# Reshaping the interface between a minibinder and a tail terminator

The starting design is a 63-residue minibinder with three helices, set against a tail terminator protein from Gammaproteobacteria.

Target sequence: MNILSEARKALIARLEMITVANGYRTDAGTNVRSGWLNEVLASSKTALPLIVVSKAKGLDPEPGAGVIKTFCGFNIIGAVQAGVDDYEDALDDLELDILRCVGPVIGAHIRWAPPGVCGLSLGPAEQFPPGAGEPAASVLVPVYLHAVVRTET

Starting binder sequence: SRFLQMIGEDMRKVAKENGLSDQQKEDKAAYFTFVIKDHLPDYKFTPEELEEARKEFLDIVRQ

Computed backbone of the complex, before any changes:
Amino acid sequence: MNILSEARKALIARLEMITVANGYRTDAGTNVRSGWLNEVLASSKTALPLIVVSKAKGLDPEPGAGVIKTFCGFNIIGAVQAGVDDYEDALDDLELDILRCVGPVIGAHIRWAPPGVCGLSLGPAEQFPPGAGEPAASVLVPVYLHAVVRTET
Amino acid sequence: SRFLQMIGEDMRKVAKENGLSDQQKEDKAAYFTFVIKDHLPDYKFTPEELEEARKEFLDIVRQ
């Protein structure tokens, strides 16, 4: 299994902790998938709330002394039922749960990530209302897993 | 300094608790040179200063 597959699996397993029993606001962790949101939602049996992890574009590598810092990107996409009152509150709750679950701690080892991951940062969360005829509203939280690569000799 | 020493001691503890390999310890030490740059944004580190900081972190982590 390559490092990207390990990172995807670890992120999914971490997000599965998002349950009310674990002190979160939602139970979205009972329904975590990988892939593309539109394809997952195309199933007539897709349960909401839902979390989808998809590979995303990383950030530009950051140079250092004989090393570079790399940024492996994923999108964490939370989805809630649309077309009823209060979907905005449900989406806010899911966003907060995602941020709490994966939010970085300065300098801390990320115990849930593969050994090659040295750190993590988040991009800005963005919420999307449902489009015409769409069953869900969504929030996208970009995640960047940090690693270092030596560049000398 | 006292701040770098405290971070280094925390990394050494984490490295032992998680059974990090020598390569993983080297990666952590290199990663923390980016951490100190982020926490001292007004200080312009030279490549030589960053390399010395990396060596210092690595020595601490290996203890």

Every structure and outcome here comes from computational prediction, not from an assay.

Helix 2 supplies most of the interface. Its Tyr31 lies against the target's strands, while Phe34 covers a neighboring patch of strand and loop. In helix 1, Val14 rests against target His109 and Glu17 forms a salt bridge with target Arg111. In helix 3, Leu50 meets target Ala65.

Each step makes one replacement in the template, meaning the best design so far.

## Step 1: F34D

With F34D, the binder is predicted to end up binding worse. Phe34 contacts target Glu62, Pro63, Gly64, Val67, Ile68, Lys69 and Val148. The aspartate variant cannot be placed reliably, but it probably suffers from losing a broad nonpolar surface and bringing negative charge near target Glu62.

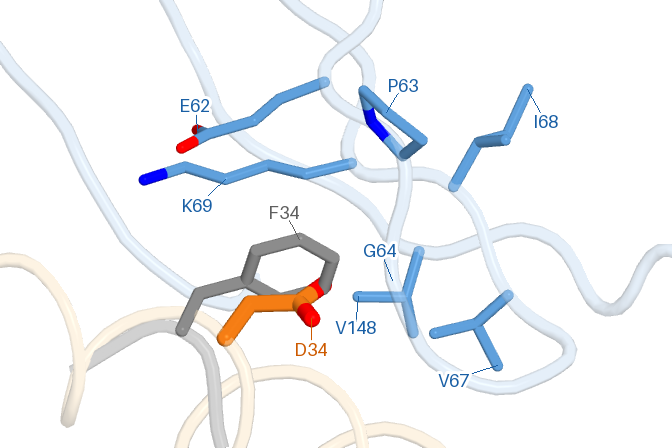
F34D is laid onto the earlier design's pose, with the old side chain gray, the new one orange, and target residues including Glu62, Val67 and Lys69 blue. Throughout, dashed lines are the polar contacts of just the one model drawn; the description keeps to bonds found in a majority of the models.

## Step 2: Y31L

Modeling suggests that, upon Y31L, the binder loses much of its affinity. Tyr31 lies against target Lys69, Cys118, Gly119, His146 and Val148, and hydrogen bonds to His146. With leucine, no dependable binding arrangement emerges, suggesting that hydrophobicity alone cannot replace the ring and its hydroxyl.

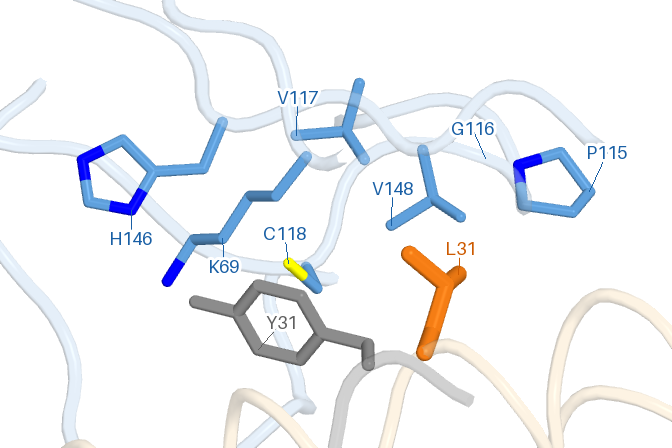
Y31L is shown with target Lys69, Cys118, His146 and Val148.

## Step 3: Y31R

As a variant of the template, Y31R is expected to be a far weaker binder, and its position on the target is uncertain. Arginine can donate hydrogen bonds, but its flexible, charged side chain may be poorly suited to a site bordered by target Lys69.

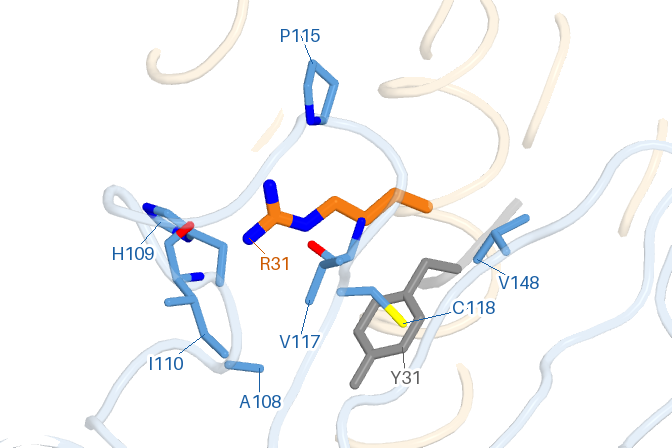
Y31R appears beside target His109, Pro115, Cys118 and Val148.

## Step 4: Y31W

As for Y31W, the modeled binder ends up binding worse. Tryptophan preserves an aromatic face, yet the complex is no longer well defined. Its larger ring system may fit awkwardly where tyrosine meets target Gly119 and His146.

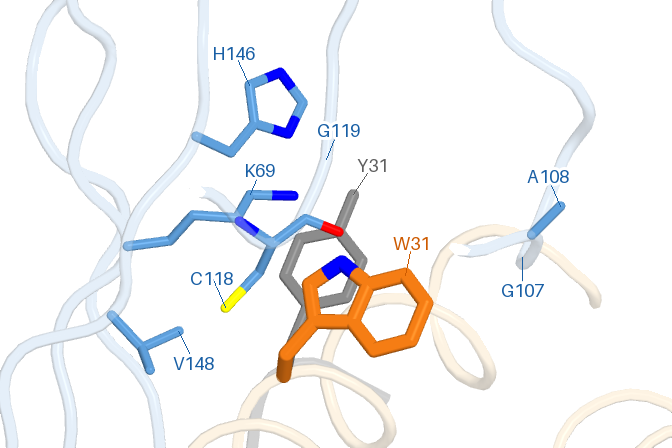
Y31W is drawn with target Cys118, Gly119 and His146.

## Step 5: Y31F

Modeling suggests that Y31F costs the binder affinity. Phenylalanine lacks only the hydroxyl of tyrosine, and even this leaves the binder's placement uncertain. The comparison points to a real contribution from the hydrogen bond to target His146.

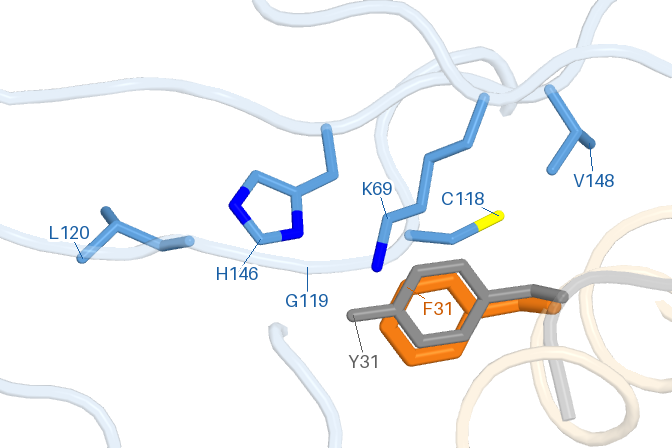
Y31F appears among target Lys69, Gly119, Leu120 and His146.

## Step 6: Y31I

Relative to the template, Y31I is predicted to be a much weaker binder. No trustworthy pose shows its contacts. Isoleucine branches close to the backbone and probably cannot span the strand surface that tyrosine covers.

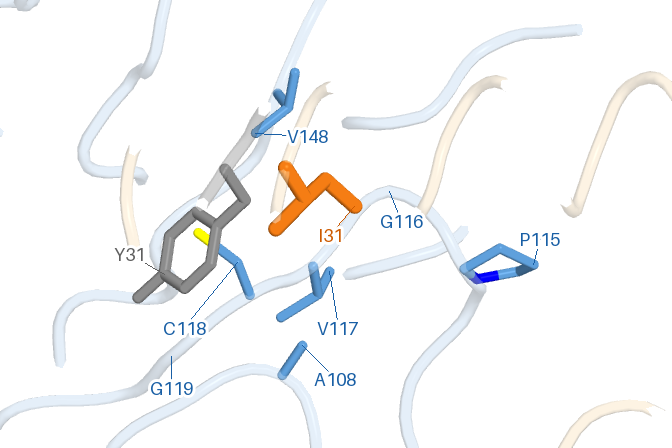
Y31I is shown near target Val117, Cys118 and Gly119.

## Step 7: R2L

With R2L, the binder is computed to bind about as well as before. Neither side chain at this helix 1 position keeps hold of the target. Elsewhere, binder Lys28 gains a hydrogen bond to the backbone of target Ala108, while binder Glu17 loses its salt bridge. The template keeps Arg2.

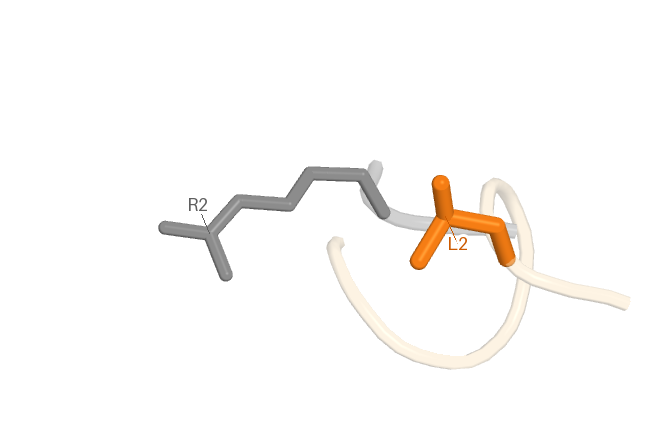
R2L is shown with no target residue close enough to draw.

## Step 8: Y31V

Modeling suggests that, upon Y31V, affinity falls sharply. The variant has no well-defined position on the target. Valine is likely too short to replace the ring's contacts, cannot hydrogen bond to target His146, and is a poor helix former.

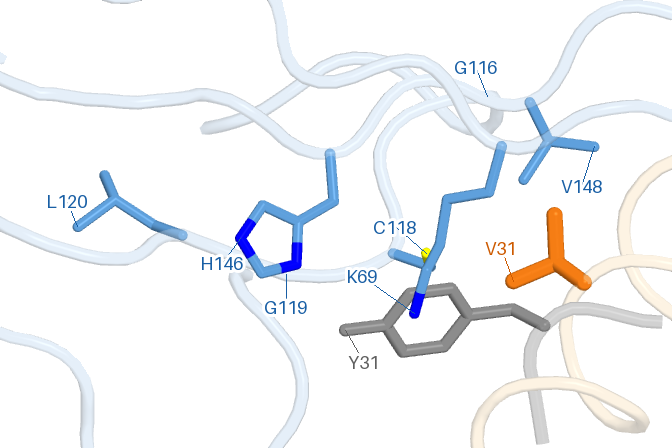
Y31V is drawn with target Lys69, Cys118 and His146.

## Step 9: K28F

As a variant of the template, K28F is predicted to be about equally effective. Lys28, in helix 2, hydrogen bonds to the backbone of target Cys118, whereas phenylalanine only grazes that residue. The bond therefore seems dispensable, and the replacement is not kept.

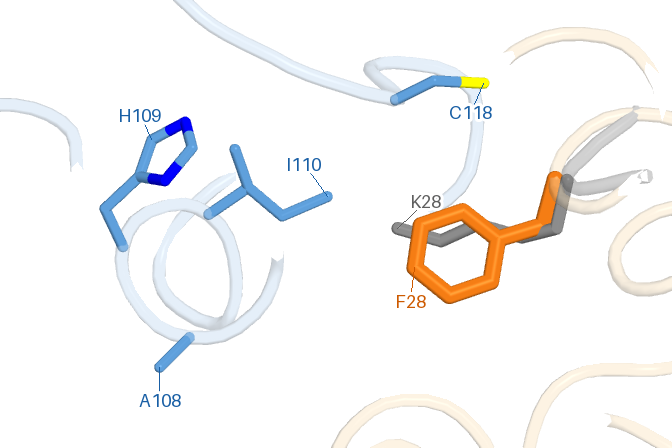
K28F appears beside target Ala108, His109, Ile110 and Cys118.

## Step 10: K28V

As for K28V, predicted binding ends up about where it was. Valine also trades the hydrogen bond for a faint contact with target Cys118, while binder Met11 settles against target Ala108 and His109. Position 28 appears tolerant, and the starting design remains the template.

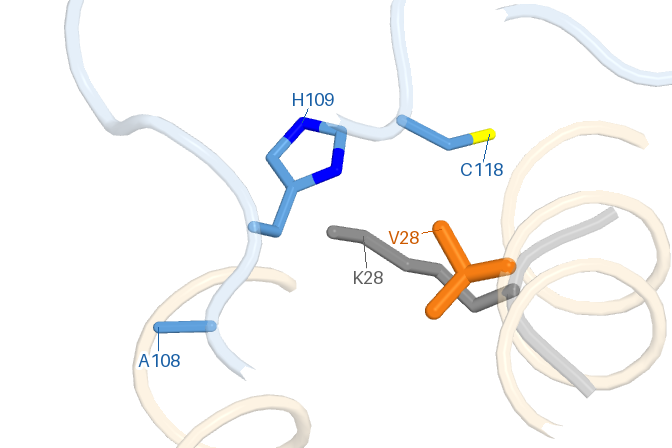
K28V is shown with target Ala108, His109 and Cys118.

## Step 11: D10R

Modeling suggests that, upon D10R, the binder gains a great deal of affinity. Asp10, in helix 1, has no lasting target contact, and arginine just brushes target Gly107. Binder Leu20 gains contact with target His109, while the salt bridge from binder Glu17 to target Arg111 disappears. These modest changes do not explain so large an effect. D10R enters the template.

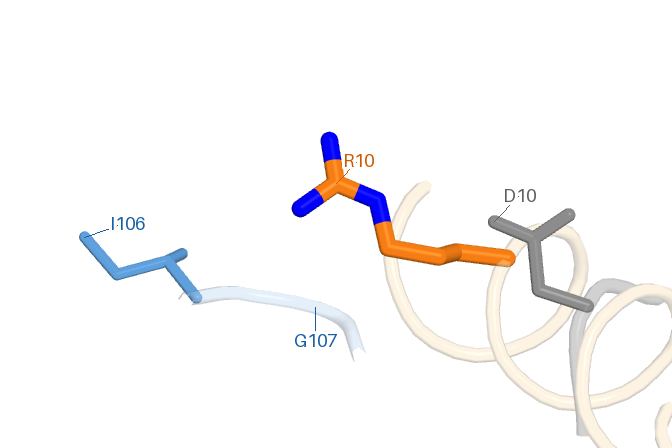
D10R is drawn near target Ile106 and Gly107.

## Step 12: F34Y

As a variant of the new template, F34Y is expected to be a weaker binder. Tyrosine hydrogen bonds to the backbone of target Glu62, Gly64, Val67 and Lys69, but loses the close packing that phenylalanine has with Gly64, Ile68 and Val148. The new bonds may not repay that loss and the cost of stripping water from the hydroxyl.

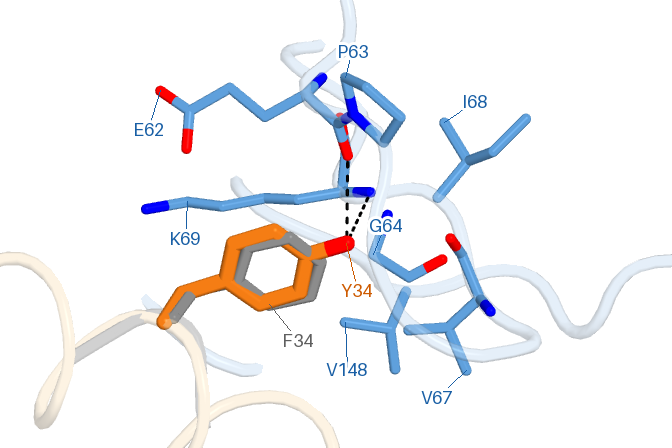
F34Y appears among target Glu62, Gly64, Val67 and Lys69.

## Step 13: F34M

With F34M, the binder is predicted to end up binding far worse. Methionine retains contact with target Glu62, Gly64, Val67 and Lys69 but gives up Pro63, Ile68 and Val148. A new salt bridge between binder Asp38 and target Lys69 does not compensate. The patch apparently prefers a broad, rigid ring to a flexible chain.

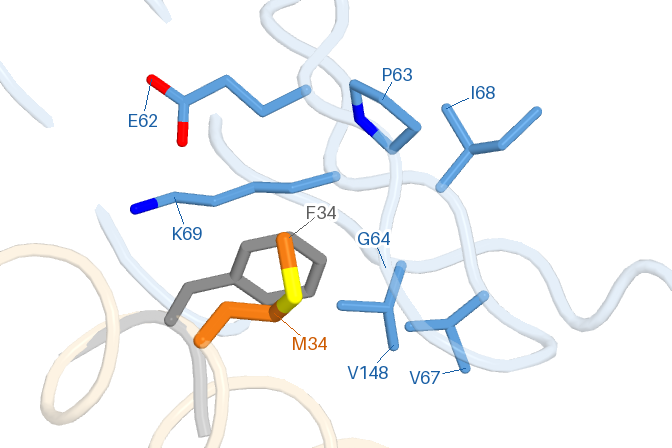
F34M is shown with target Pro63, Val67, Ile68 and Val148.

## Step 14: Y31Q

Modeling suggests that Y31Q brings a large loss of affinity, with no reliable placement of the binder. Glutamine could in principle hydrogen bond to target His146, but a polar group without the ring seems insufficient, even with Arg10 in the binder.

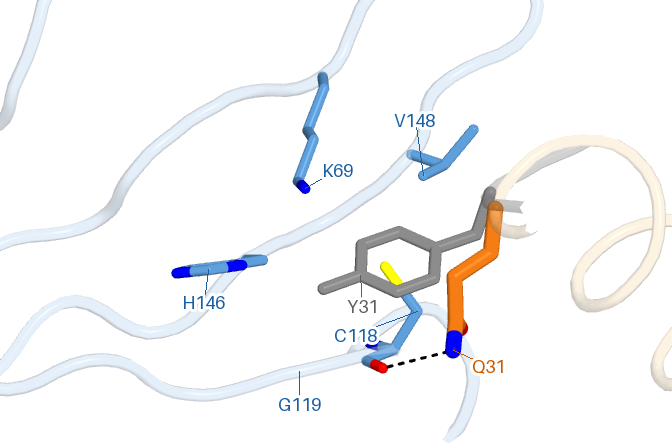
Y31Q is drawn beside target Cys118, Gly119 and His146.

## Step 15: F34R

Compared with the template, F34R is computed to be a far weaker binder. Its contacts are unknown because the pose is doubtful. Although target Glu62 offers an opposite charge, arginine probably suits neither the nonpolar Val67 and Ile68 nor the positive Lys69.

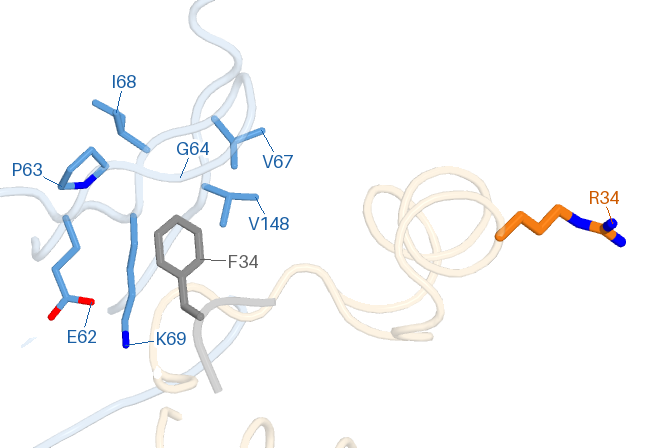
F34R is laid onto the earlier design's pose beside target Glu62, Val67, Ile68 and Lys69.

## Step 16: I7R

As for I7R, the modeled binder ends up binding better. Ile7, in helix 1, makes no persistent target contact, and arginine touches target Gly107 only lightly. Binder Arg10 now sits firmly against Gly107 and binder Glu26 forms a salt bridge with target Arg150, although Phe34 loses contact with target Val148. The benefit may thus be indirect. The template becomes I7R+D10R.

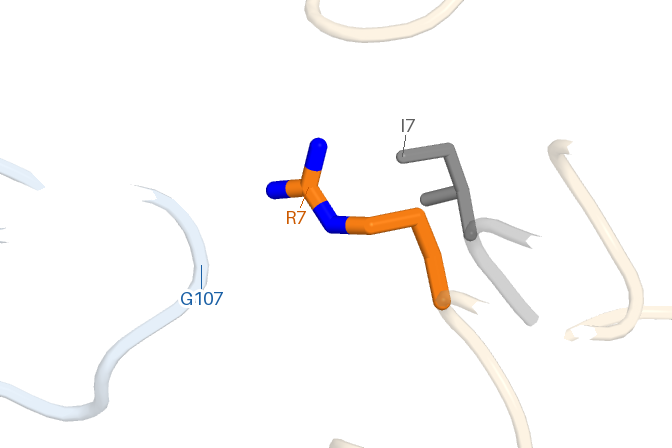
I7R is shown near target Gly107.

## Step 17: V14E

Modeling suggests that, upon V14E, the binder gains affinity. Valine contacts only target His109, whereas glutamate lies along both Ala108 and His109 and hydrogen bonds to the His109 backbone. Its length and carboxylate plausibly suit a loop with an available backbone amide.

Binder Arg10 also gains contact with target Ala108, and binder Lys28 with His109. Binder Glu26 loses its salt bridge, and binder Lys37 loses a hydrogen bond to the backbone of target Pro63. V14E is carried forward.

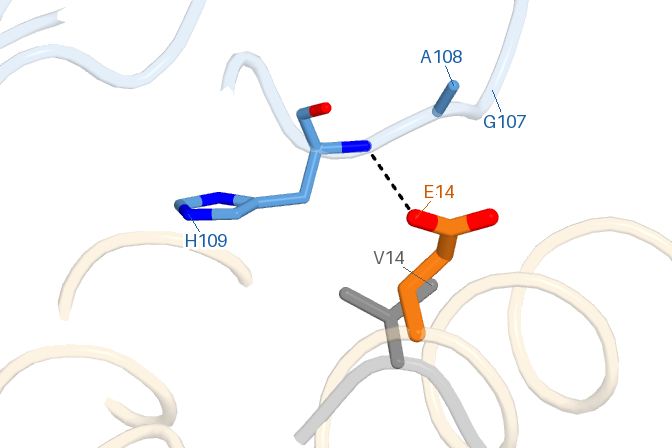
V14E appears beside target Gly107, Ala108 and His109.

## Step 18: M11S

As a variant of the template, M11S is predicted to be a weaker binder. Met11, in helix 1, skims target Gly107, Ala108 and His109, and serine maintains none of these contacts. Methionine may help fill the space beside this loop or stabilize its own helix. The template keeps Met11.

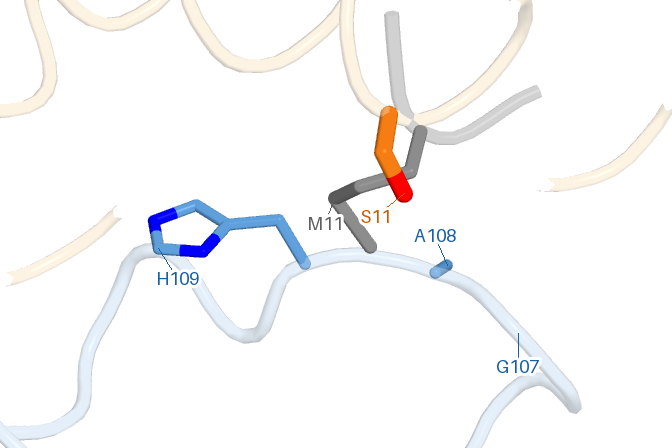
M11S is drawn with target Gly107, Ala108 and His109.

## The resulting design and what the target favors

The best design of the series is I7R+D10R+V14E, predicted to bind far better than the start, with a confidently modeled interface.

Final binder sequence: SRFLQMRGERMRKEAKENGLSDQQKEDKAAYFTFVIKDHLPDYKFTPEELEEARKEFLDIVRQ

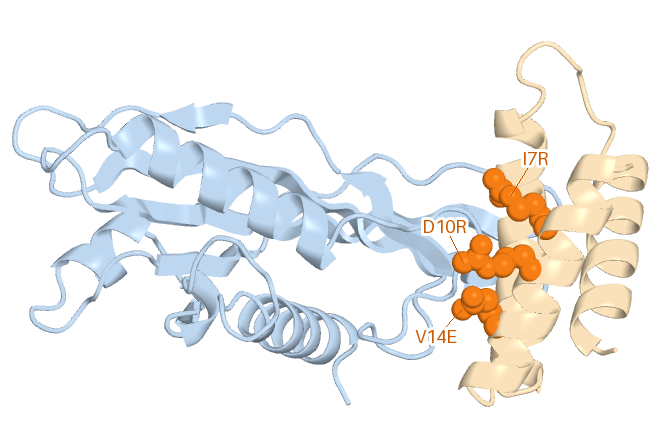
The final complex shows the target in pale blue and the binder in pale orange, with side chains that differ from the start as orange spheres.

The predictions favor two aromatic anchors on binder helix 2. Position 31 calls for tyrosine, with its ring against the target's strands and a hydrogen bond to His146. Other aromatics cost less there than aliphatic, polar or charged residues, but all those tried fall short. Position 34 calls for phenylalanine, and a charge, an added hydroxyl or a flexible methionine is best avoided.

Along helix 1, the predictions favor long side chains facing the target loop from Gly107 to His109: arginine at 7 and 10, methionine rather than serine at 11, and glutamate at 14 to reach the backbone. Binder Asn18 and Leu20 add further contact with target His109, while positions 2 and 28 tolerate the replacements tried. Overall, the favored binder engages this loop while leaving both anchors intact, since extra hydrogen bonds or salt bridges do not appear to make up for lost aromatic packing.